# Mutating a nanobody against a Trichinella actin-1-like protein

The surface this nanobody covers on Trichinella actin-1-like protein is largely helical. Acidic side chains lie toward one end and aromatic ones toward the other, with loops at the edges. All structures and binding outcomes here are computed predictions, and none comes from an experiment.

Target sequence: MDPDSTRPVVIDNGSGVLKAGFAGDDAPISVFPSIIGRPRYQGVLIGMAEKSSYVGDEAQNMRGLLTLKYPIEHGIVTNWDDMELLWHHTFYNEMRVAPPFVCD

Starting nanobody: QVQLQESGGGLVQAGGSLRLSCVASGRTLSGYHMVWFRQAPGKERKFVAAIYRDSPEYAESVKGRFTISRDNAKNTVHLQMNSLKPEDTAVYYCHSHSLRSNEQYWGKGTQVTVSS

Folding the sequences together gives this model.
């Protein structure tokens, strides 16, 4: 791990909105809804790229076709599996950085 | 005691394909993030692909060429590497982690060499 190449990541896991960025920045670099969406019925997304789950903005934009789940309600994690999926999206898709412990 | 064992590396011509496998022992890792990293000589270890449950994510440099998948029955994750380029030459490491529990495990790596 190179100290000069790794900046601390800050994640605010809000019940409605997740904010992610780097320590020392004036604003987060990614802000998106804290939701997981899954297709309501088989074939509901005919003619589109099929995914078993959608996260954040993508889930919100498609909410009419999805069953939405909120991994955090009133500051409490409601489903740890969905929380891990939310973090997975945050690090590898939105931030495009590895979690800090992965650099060990 | 969790151990990760990579296999499938080797020497291949540019444009060729390789399939890497990572077998976990000591515990079922179906609830863990499974990640491939690679490290070229003298470079930092870089993210290649990750999968949690059935949701894959890819580094931009490999998207469309590499496919990550997992077989929970065999406690194995795979990386199918197509259209290989000399720039893909590196030691490939299998990594497993859970953010909830702050657990992480690393394999010993497998060498991939792509000749022009």
């Amino acid at each position: 791990m190179d100290p000069d190449s790794t900046r601390p990541v800050v994640i605010d896991n809000g019940s409605g909105v997740l904010k992610a960025g780097f320590a020392g920045d004036d604003a987060p670099i990614s802000v998106f809804p804290s939701i997981i969406g899954r297709p309501r019925y088989q074939g509901v997304l005919i003619g589109m790229a099929e995914k078993s789950s959608y996260v954040g903005d993508e889930a919100q934009n498609m909410r009419g076709l999805l069953t939405l789940k909120y991994p955090i309600e009133h500051g409490i994690v409601t489903n740890w599996d969905d929380m891990e999926l939310l973090w997975h999206h945050t690090f590898y898709n939105e931030m495009r950085v590895a979690p800090p412990f992965v650099c060990d | 005691q969790v151990q990760l064992q990579e296999s499938g590396g080797g020497l291949v011509q540019a444009g060729g394909s390789l399939r890497l496998s990572c077998v976990a022992s000591g515990r079922t890792l179906s609830g863990y993030h499974m990640v491939w990293f690679r490290q070229a000589p003298g470079k930092e270890r870089k993210f290649v692909a990750a999968i949690y449950r059935d949701s894959p994510e890819y580094a931009e440099s490999v998207k469309g060429r590499f496919t990550i998948s997992r077989d929970n029955a065999k406690n194995t994750v795979h990386l199918q590497m197509n259209s290989l380029k000399p720039e893909d030459t590196a030691v490939y490491y299998c990594h497993s982690h859970s953010l909830r529990s702050n657990e992480q495990y690393w394999g010993k790596g497998t060498q991939v060499t792509v000749s022009s």

Numbering runs sequentially along each chain, without an antibody scheme. Every mutation is in the nanobody, and each design is compared with the parent, the best design up to that point.

## Ser98Lys + Asn102Arg

In CDR3, Ser98 hydrogen-bonds to target Glu84, and Asn102 grazes target Phe101. The design is predicted to bind better and becomes the parent. Lys98 only brushes those target residues, and Arg102 makes no lasting contact. Added positive charge may suit this acidic target, but the contacts don't explain the gain.

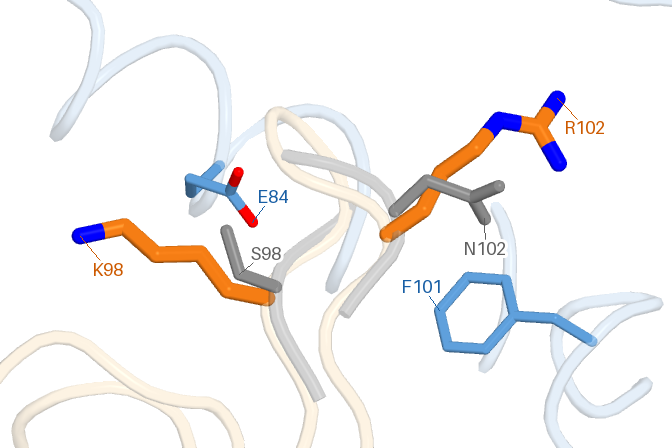
Ser98Lys + Asn102Arg near target Glu84 and Phe101, with old side chains gray, new ones orange and target residues blue. Here and below, any dashes link polar atoms that lie close in one sampled model; the discussion ignores those that don't recur across predictions.

## Ser55His

Ser55 in CDR2 hydrogen-bonds to target Ser53 and, through its backbone, to target His88. Predicted affinity rises, and the mutation is kept. Histidine retains those bonds, adds one to the backbone of target Ser53 and packs against target Ser53 and Leu85. The ring probably fills space that serine leaves empty.

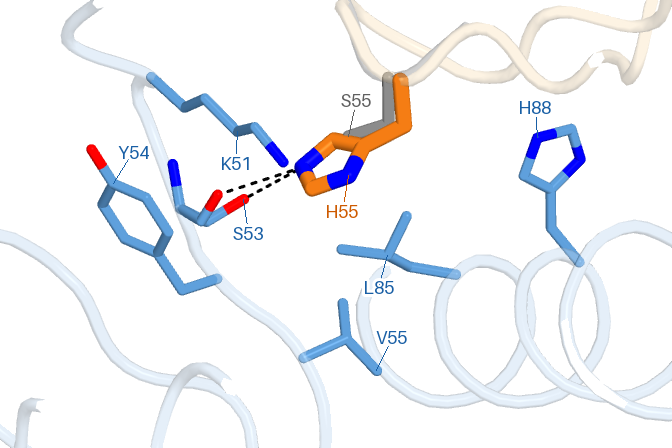
Ser55His with target Ser53, Leu85 and His88.

## Glu57Met

Glu57 in CDR2 lies against target His88, Tyr92 and Asn93, hydrogen-bonding to the last. Methionine is predicted to weaken binding and is dropped. It preserves the packing but loses the hydrogen bond, while nanobody His55 loses its bond to the target backbone. Packing alone seems insufficient here.

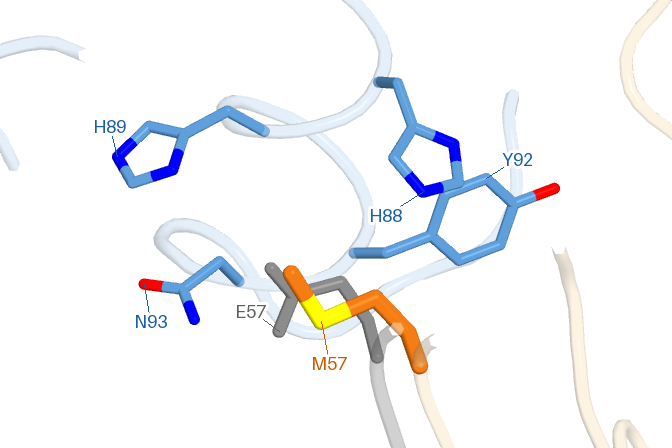
Glu57Met with target His88, Tyr92 and Asn93.

## Leu99Ile

Leu99 in CDR3 rests on target Trp87, Phe91, Pro99 and Phe101, its backbone bonded to target Glu84. This design ranks better and becomes the parent. Isoleucine gives up only target Phe101, and nanobody His97 now packs against target Pro99. Branching nearer the backbone may fit this hydrophobic patch more snugly.

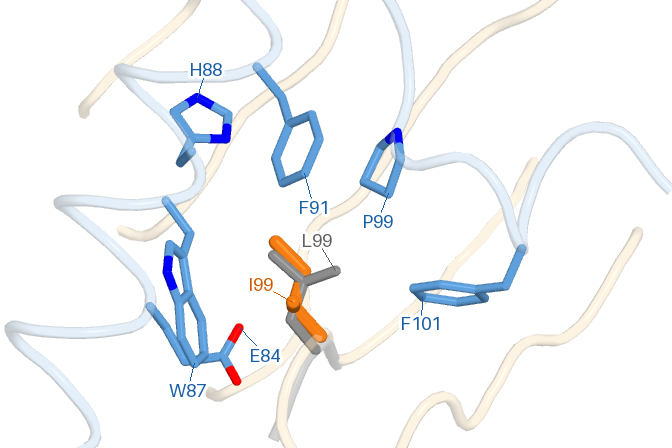
Leu99Ile among target Trp87, Phe91, Pro99 and Phe101.

## Tyr52Phe

Tyr52 in CDR2 sits on target Glu84, Leu85 and His88. Predicted affinity is essentially unchanged, so the parent stays. Phenylalanine covers the same residues, and nanobody Arg53 gains a salt bridge to target Asp81. The hydroxyl appears dispensable.

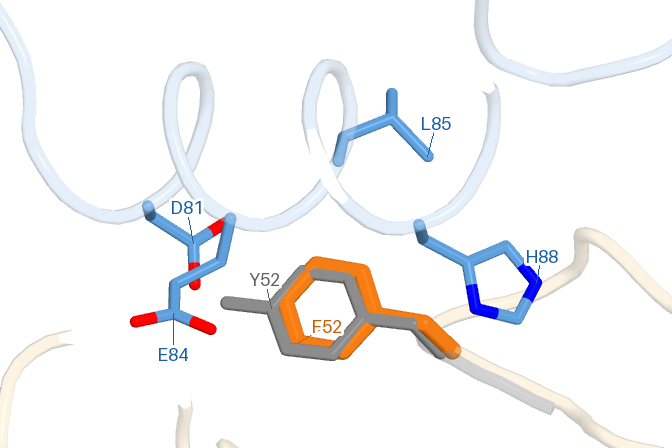
Tyr52Phe with target Asp81, Glu84, Leu85 and His88.

## Ala50Leu + His55Ser + Gln104Asn

Ala50 in CDR2 touches target Tyr92, His55 engages target Ser53, Leu85 and His88, and Gln104 in CDR3 bonds to and packs against target Phe101. The design ranks far worse and is discarded. No reliable binding geometry emerges. Serine undoes an earlier gain, leucine may crowd the tyrosine and asparagine may fall short, but their effects can't be separated.

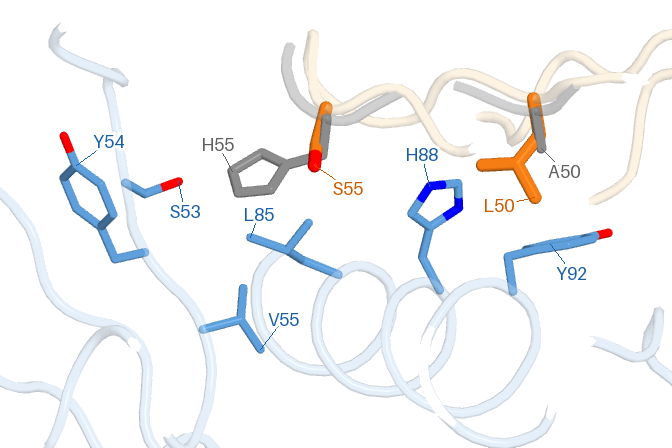
His55Ser and Ala50Leu laid onto the parent's pose, near target Ser53, Leu85, His88 and Tyr92.

## Arg53Ser + Glu57Asp + Ile99Leu

Arg53 in CDR2 forms a salt bridge with target Asp82, close to the like-charged target Arg38. Glu57 contacts target Tyr92 and Asn93, and Ile99 occupies the hydrophobic patch. Predicted affinity falls, and the parent stands. Ser53 loses the salt bridge, Asp57 hydrogen-bonds to target His88 and Asn93, and Leu99 regains target Phe101. Leucine already ranked below isoleucine, so it plausibly contributes.

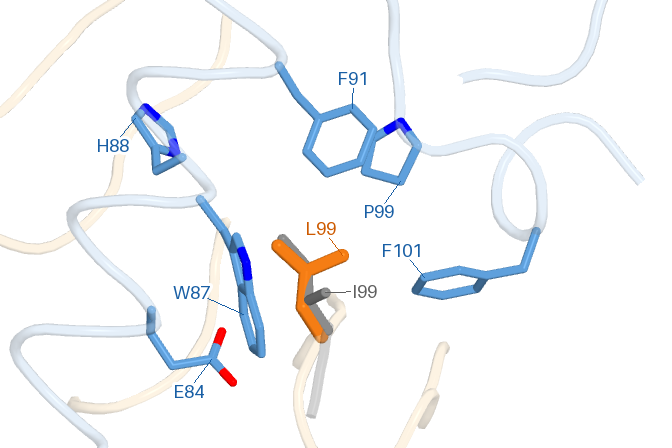
Ile99Leu with target Trp87, Phe91, Pro99 and Phe101.

## Tyr52Glu + Arg53Tyr + Ile99Phe

Tyr52 covers target Glu84, Leu85 and His88, Arg53 pairs with target Asp82, and Ile99 meets target Trp87, Phe91 and Pro99. The combination is predicted to bind much worse and is set aside. Glu52 puts a negative charge beside target Glu84, Tyr53 hardly reaches the target, and Phe99 spreads onto target Glu84 and Phe101. Repulsion is a likely contributor, though no mutation is tested alone.

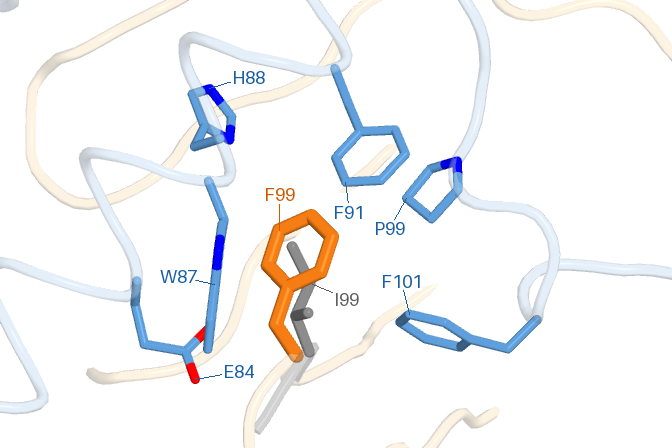
Ile99Phe with target Glu84, Trp87, Phe91, Pro99 and Phe101.

## Met34Arg + Ala50Val + Tyr52Phe

Met34 in CDR1 has no persistent target contact, Ala50 touches target Tyr92, and Tyr52 lies over target Glu84, Leu85 and His88. Predicted affinity increases, and all three mutations carry forward. Val50 reaches target His88 as well as Tyr92, Phe52 packs as tyrosine did, and Arg34 stays off the target. Nanobody Glu57 gains a salt bridge to target Arg96, while framework contacts shift. Tyr52Phe alone was neutral, so valine's fuller packing is a plausible cause, but Arg34 could also matter.

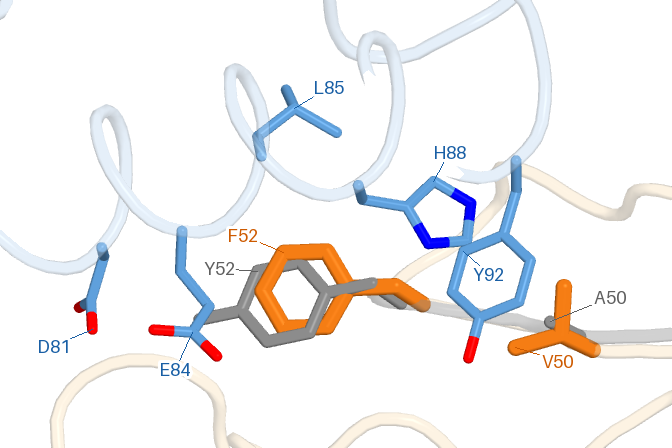
Tyr52Phe and Ala50Val with target Glu84, Leu85, His88 and Tyr92.

## Phe52Tyr

Phe52 packs against target Glu84, Leu85 and His88. With tyrosine restored, the design ranks about the same, and the parent keeps phenylalanine. The hydroxyl bonds to the backbone of target Asp81, perhaps only repaying the cost of leaving water.

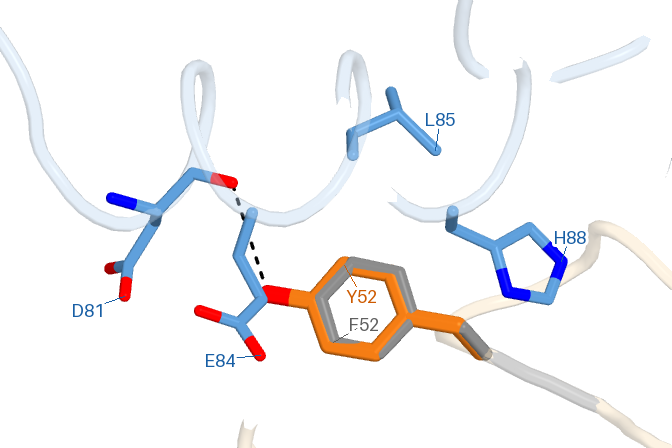
Phe52Tyr with target Asp81, Glu84, Leu85 and His88.

## Ile99Thr + Arg100Ser

Ile99 sits in the hydrophobic patch and Arg100 leans on target Trp80, both bonding to target Glu84 through their backbones. The pair is predicted to weaken binding and is not kept. Each new residue adds a hydrogen bond to target Glu84, but Thr99 leaves target Phe91 and Pro99 while picking up Phe101. The polar bonds probably fail to replace the lost hydrophobic packing.

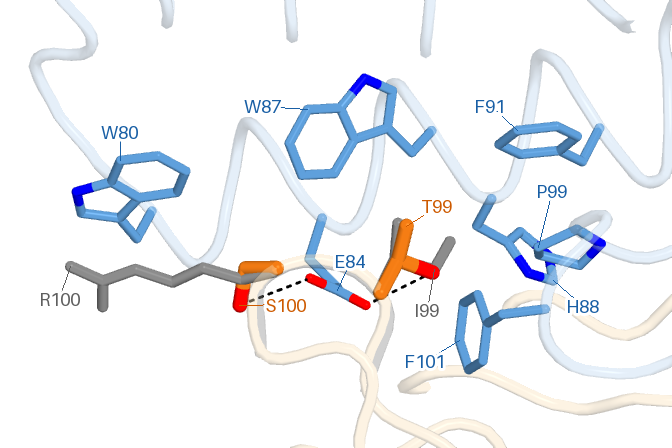
Ile99Thr + Arg100Ser with target Trp80, Glu84, Trp87 and Phe91.

## Phe52Gln

The Phe52 ring spans target Glu84, Leu85 and His88. With glutamine, predicted affinity falls sharply, and the parent remains. The complex has no trustworthy predicted arrangement. Since phenylalanine and tyrosine both serve, a broad aromatic face is probably what this position needs.

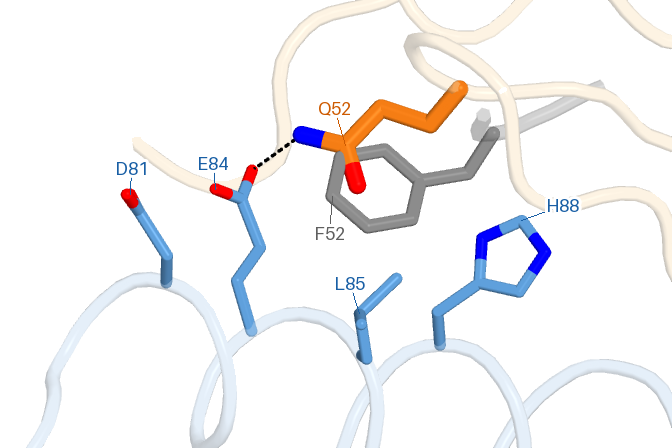
Phe52Gln with target Glu84, Leu85 and His88.

## Val50Leu + His55Tyr

Val50 contacts target His88 and Tyr92, while His55 bonds to target Ser53 and packs against target Leu85. This design ranks far worse and is abandoned. It yields no dependable pose. Both replacements are larger, suggesting crowding. Leu50 has now appeared in two steep declines, though never by itself.

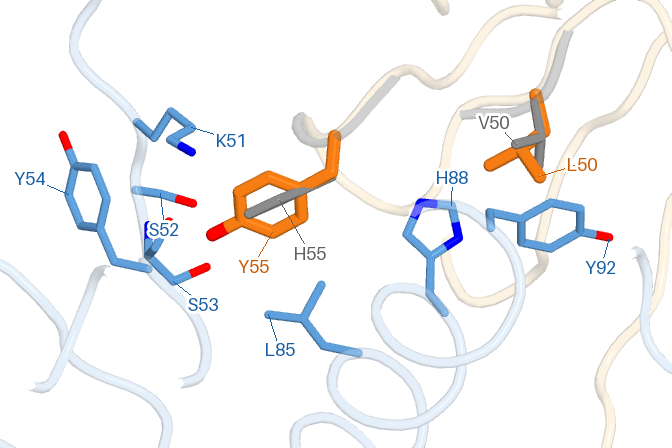
His55Tyr + Val50Leu laid onto the parent's pose, near target Ser53, Leu85, His88 and Tyr92.

## Arg53Gly

Arg53 pairs with target Asp82 and bonds to the backbone of target Asp81, near target Arg38. Predicted affinity holds about level, and the parent is retained. Glycine makes no regular target contact, so arginine's attractions may be offset by repulsion from target Arg38.

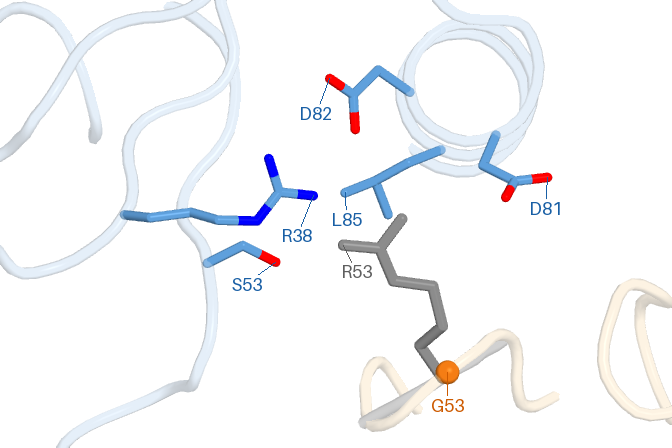
Arg53Gly with target Arg38, Asp81 and Asp82.

## Phe52Tyr + Ala59Arg

Phe52 rests on target Glu84, Leu85 and His88, and Ala59 in CDR2 skims target Arg96. The design ranks alongside the parent without replacing it. Tyr52 again bonds to the backbone of target Asp81. Arg59 finds no stable partner, which may be why it matters little.

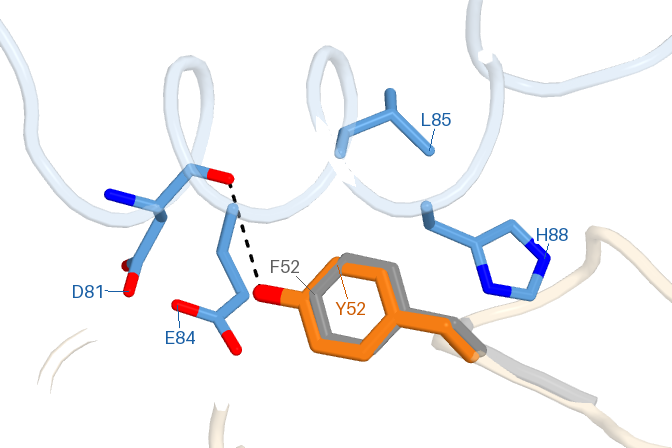
Phe52Tyr with target Asp81, Glu84, Leu85 and His88.

## Ile51Gly + Arg102Gln + Glu103Asp

Ile51 in CDR2 brushes target His88. In CDR3, Arg102 by now packs against target Phe101, which Glu103 grazes. Predicted binding is much the same, so the parent stays. Gly51 loses contact, Gln102 and Asp103 behave like their predecessors, and nanobody Arg53 loses its salt bridge. These positions appear peripheral.

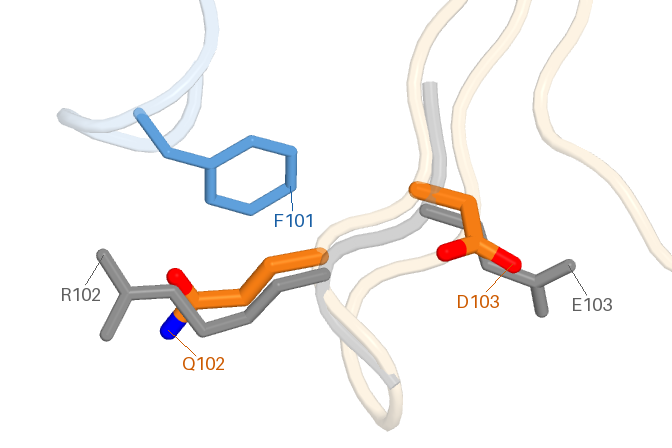
Arg102Gln and Glu103Asp beside target Phe101.

## Glu57Ile + Ile99Leu

Glu57 packs on target Tyr92, hydrogen-bonds to target Asn93 and pairs with target Arg96, while Ile99 fills the hydrophobic patch. Predicted affinity decreases, and neither mutation is kept. Ile57 packs but loses both polar links, and Leu99 again reaches target Phe101. Both may contribute, since a nonpolar residue at 57 and leucine at 99 each ranked lower before.

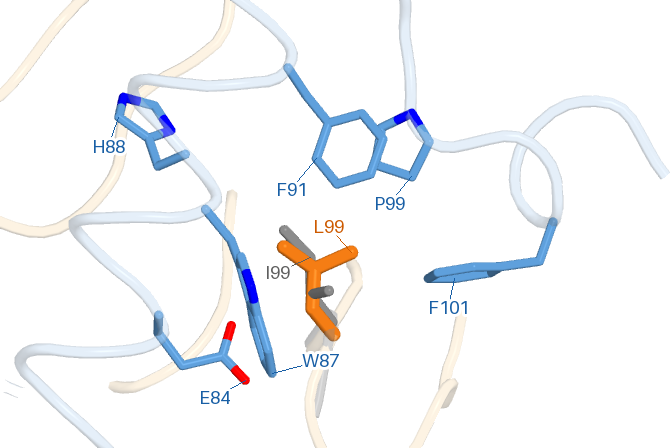
Ile99Leu with target Trp87, Phe91, Pro99 and Phe101.

## Asp54Trp

Asp54 in CDR2 hydrogen-bonds to the side chain and backbone of target Ser52. The design is predicted to bind worse, leaving the parent in place. Tryptophan makes only glancing contact with that serine, so the lost bonds are the likely cost.

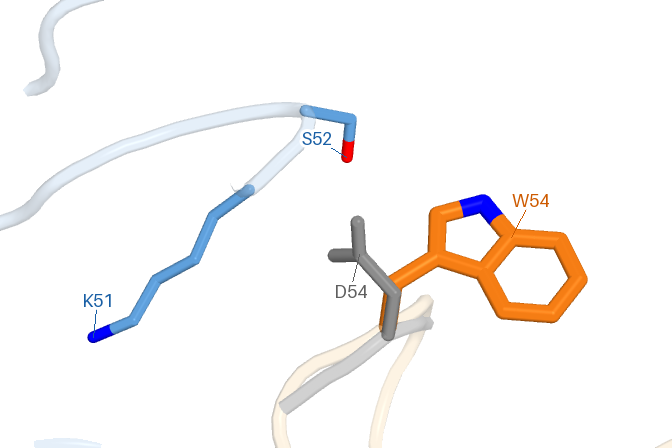
Asp54Trp with target Lys51 and Ser52.

## The resulting nanobody

The best design carries Met34Arg + Ala50Val + Tyr52Phe + Ser55His + Ser98Lys + Leu99Ile + Asn102Arg. It ranks far better than the starting nanobody, and its interface is predicted with confidence.

Final sequence: QVQLQESGGGLVQAGGSLRLSCVASGRTLSGYHRVWFRQAPGKERKFVAVIFRDHPEYAESVKGRFTISRDNAKNTVHLQMNSLKPEDTAVYYCHSHKIRSREQYWGKGTQVTVSS

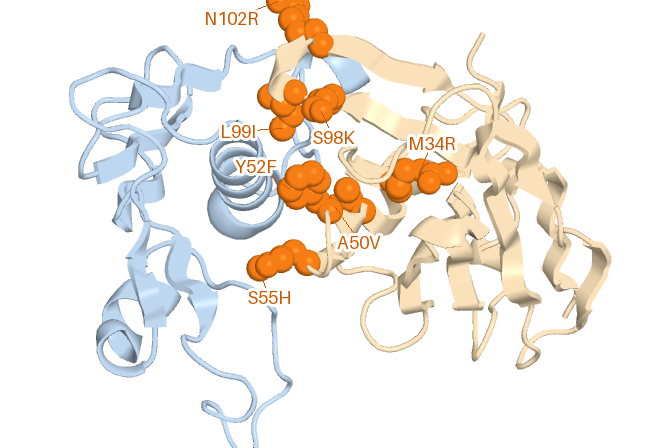
The whole final complex, with the target pale blue, the nanobody pale orange and side chains that differ from the start as orange spheres.

## What this target wants from a binder

The predictions favor close packing along the target's helical surface. That means an aromatic ring at nanobody position 52 over target Glu84, Leu85 and His88, and isoleucine at 99 against target Trp87, Phe91 and Pro99. Valine at 50 fits beside target His88 and Tyr92, though its benefit is never isolated.

Around that core, they favor polar side chains in the nanobody: Asp54 for target Ser52, His55 for target Ser53, and Glu57 for target Asn93 and Arg96. Nanobody His33 and His97 also bond to the helical surface but are never varied. Positions 51, 53, 59, 102 and 103 appear tolerant.

The predictions argue against losing the ring at 52, putting tryptophan at 54, making 57 nonpolar or returning to leucine at 99. On evidence from combined mutations only, they also disfavor leucine at 50, tyrosine at 55, and threonine or phenylalanine at 99.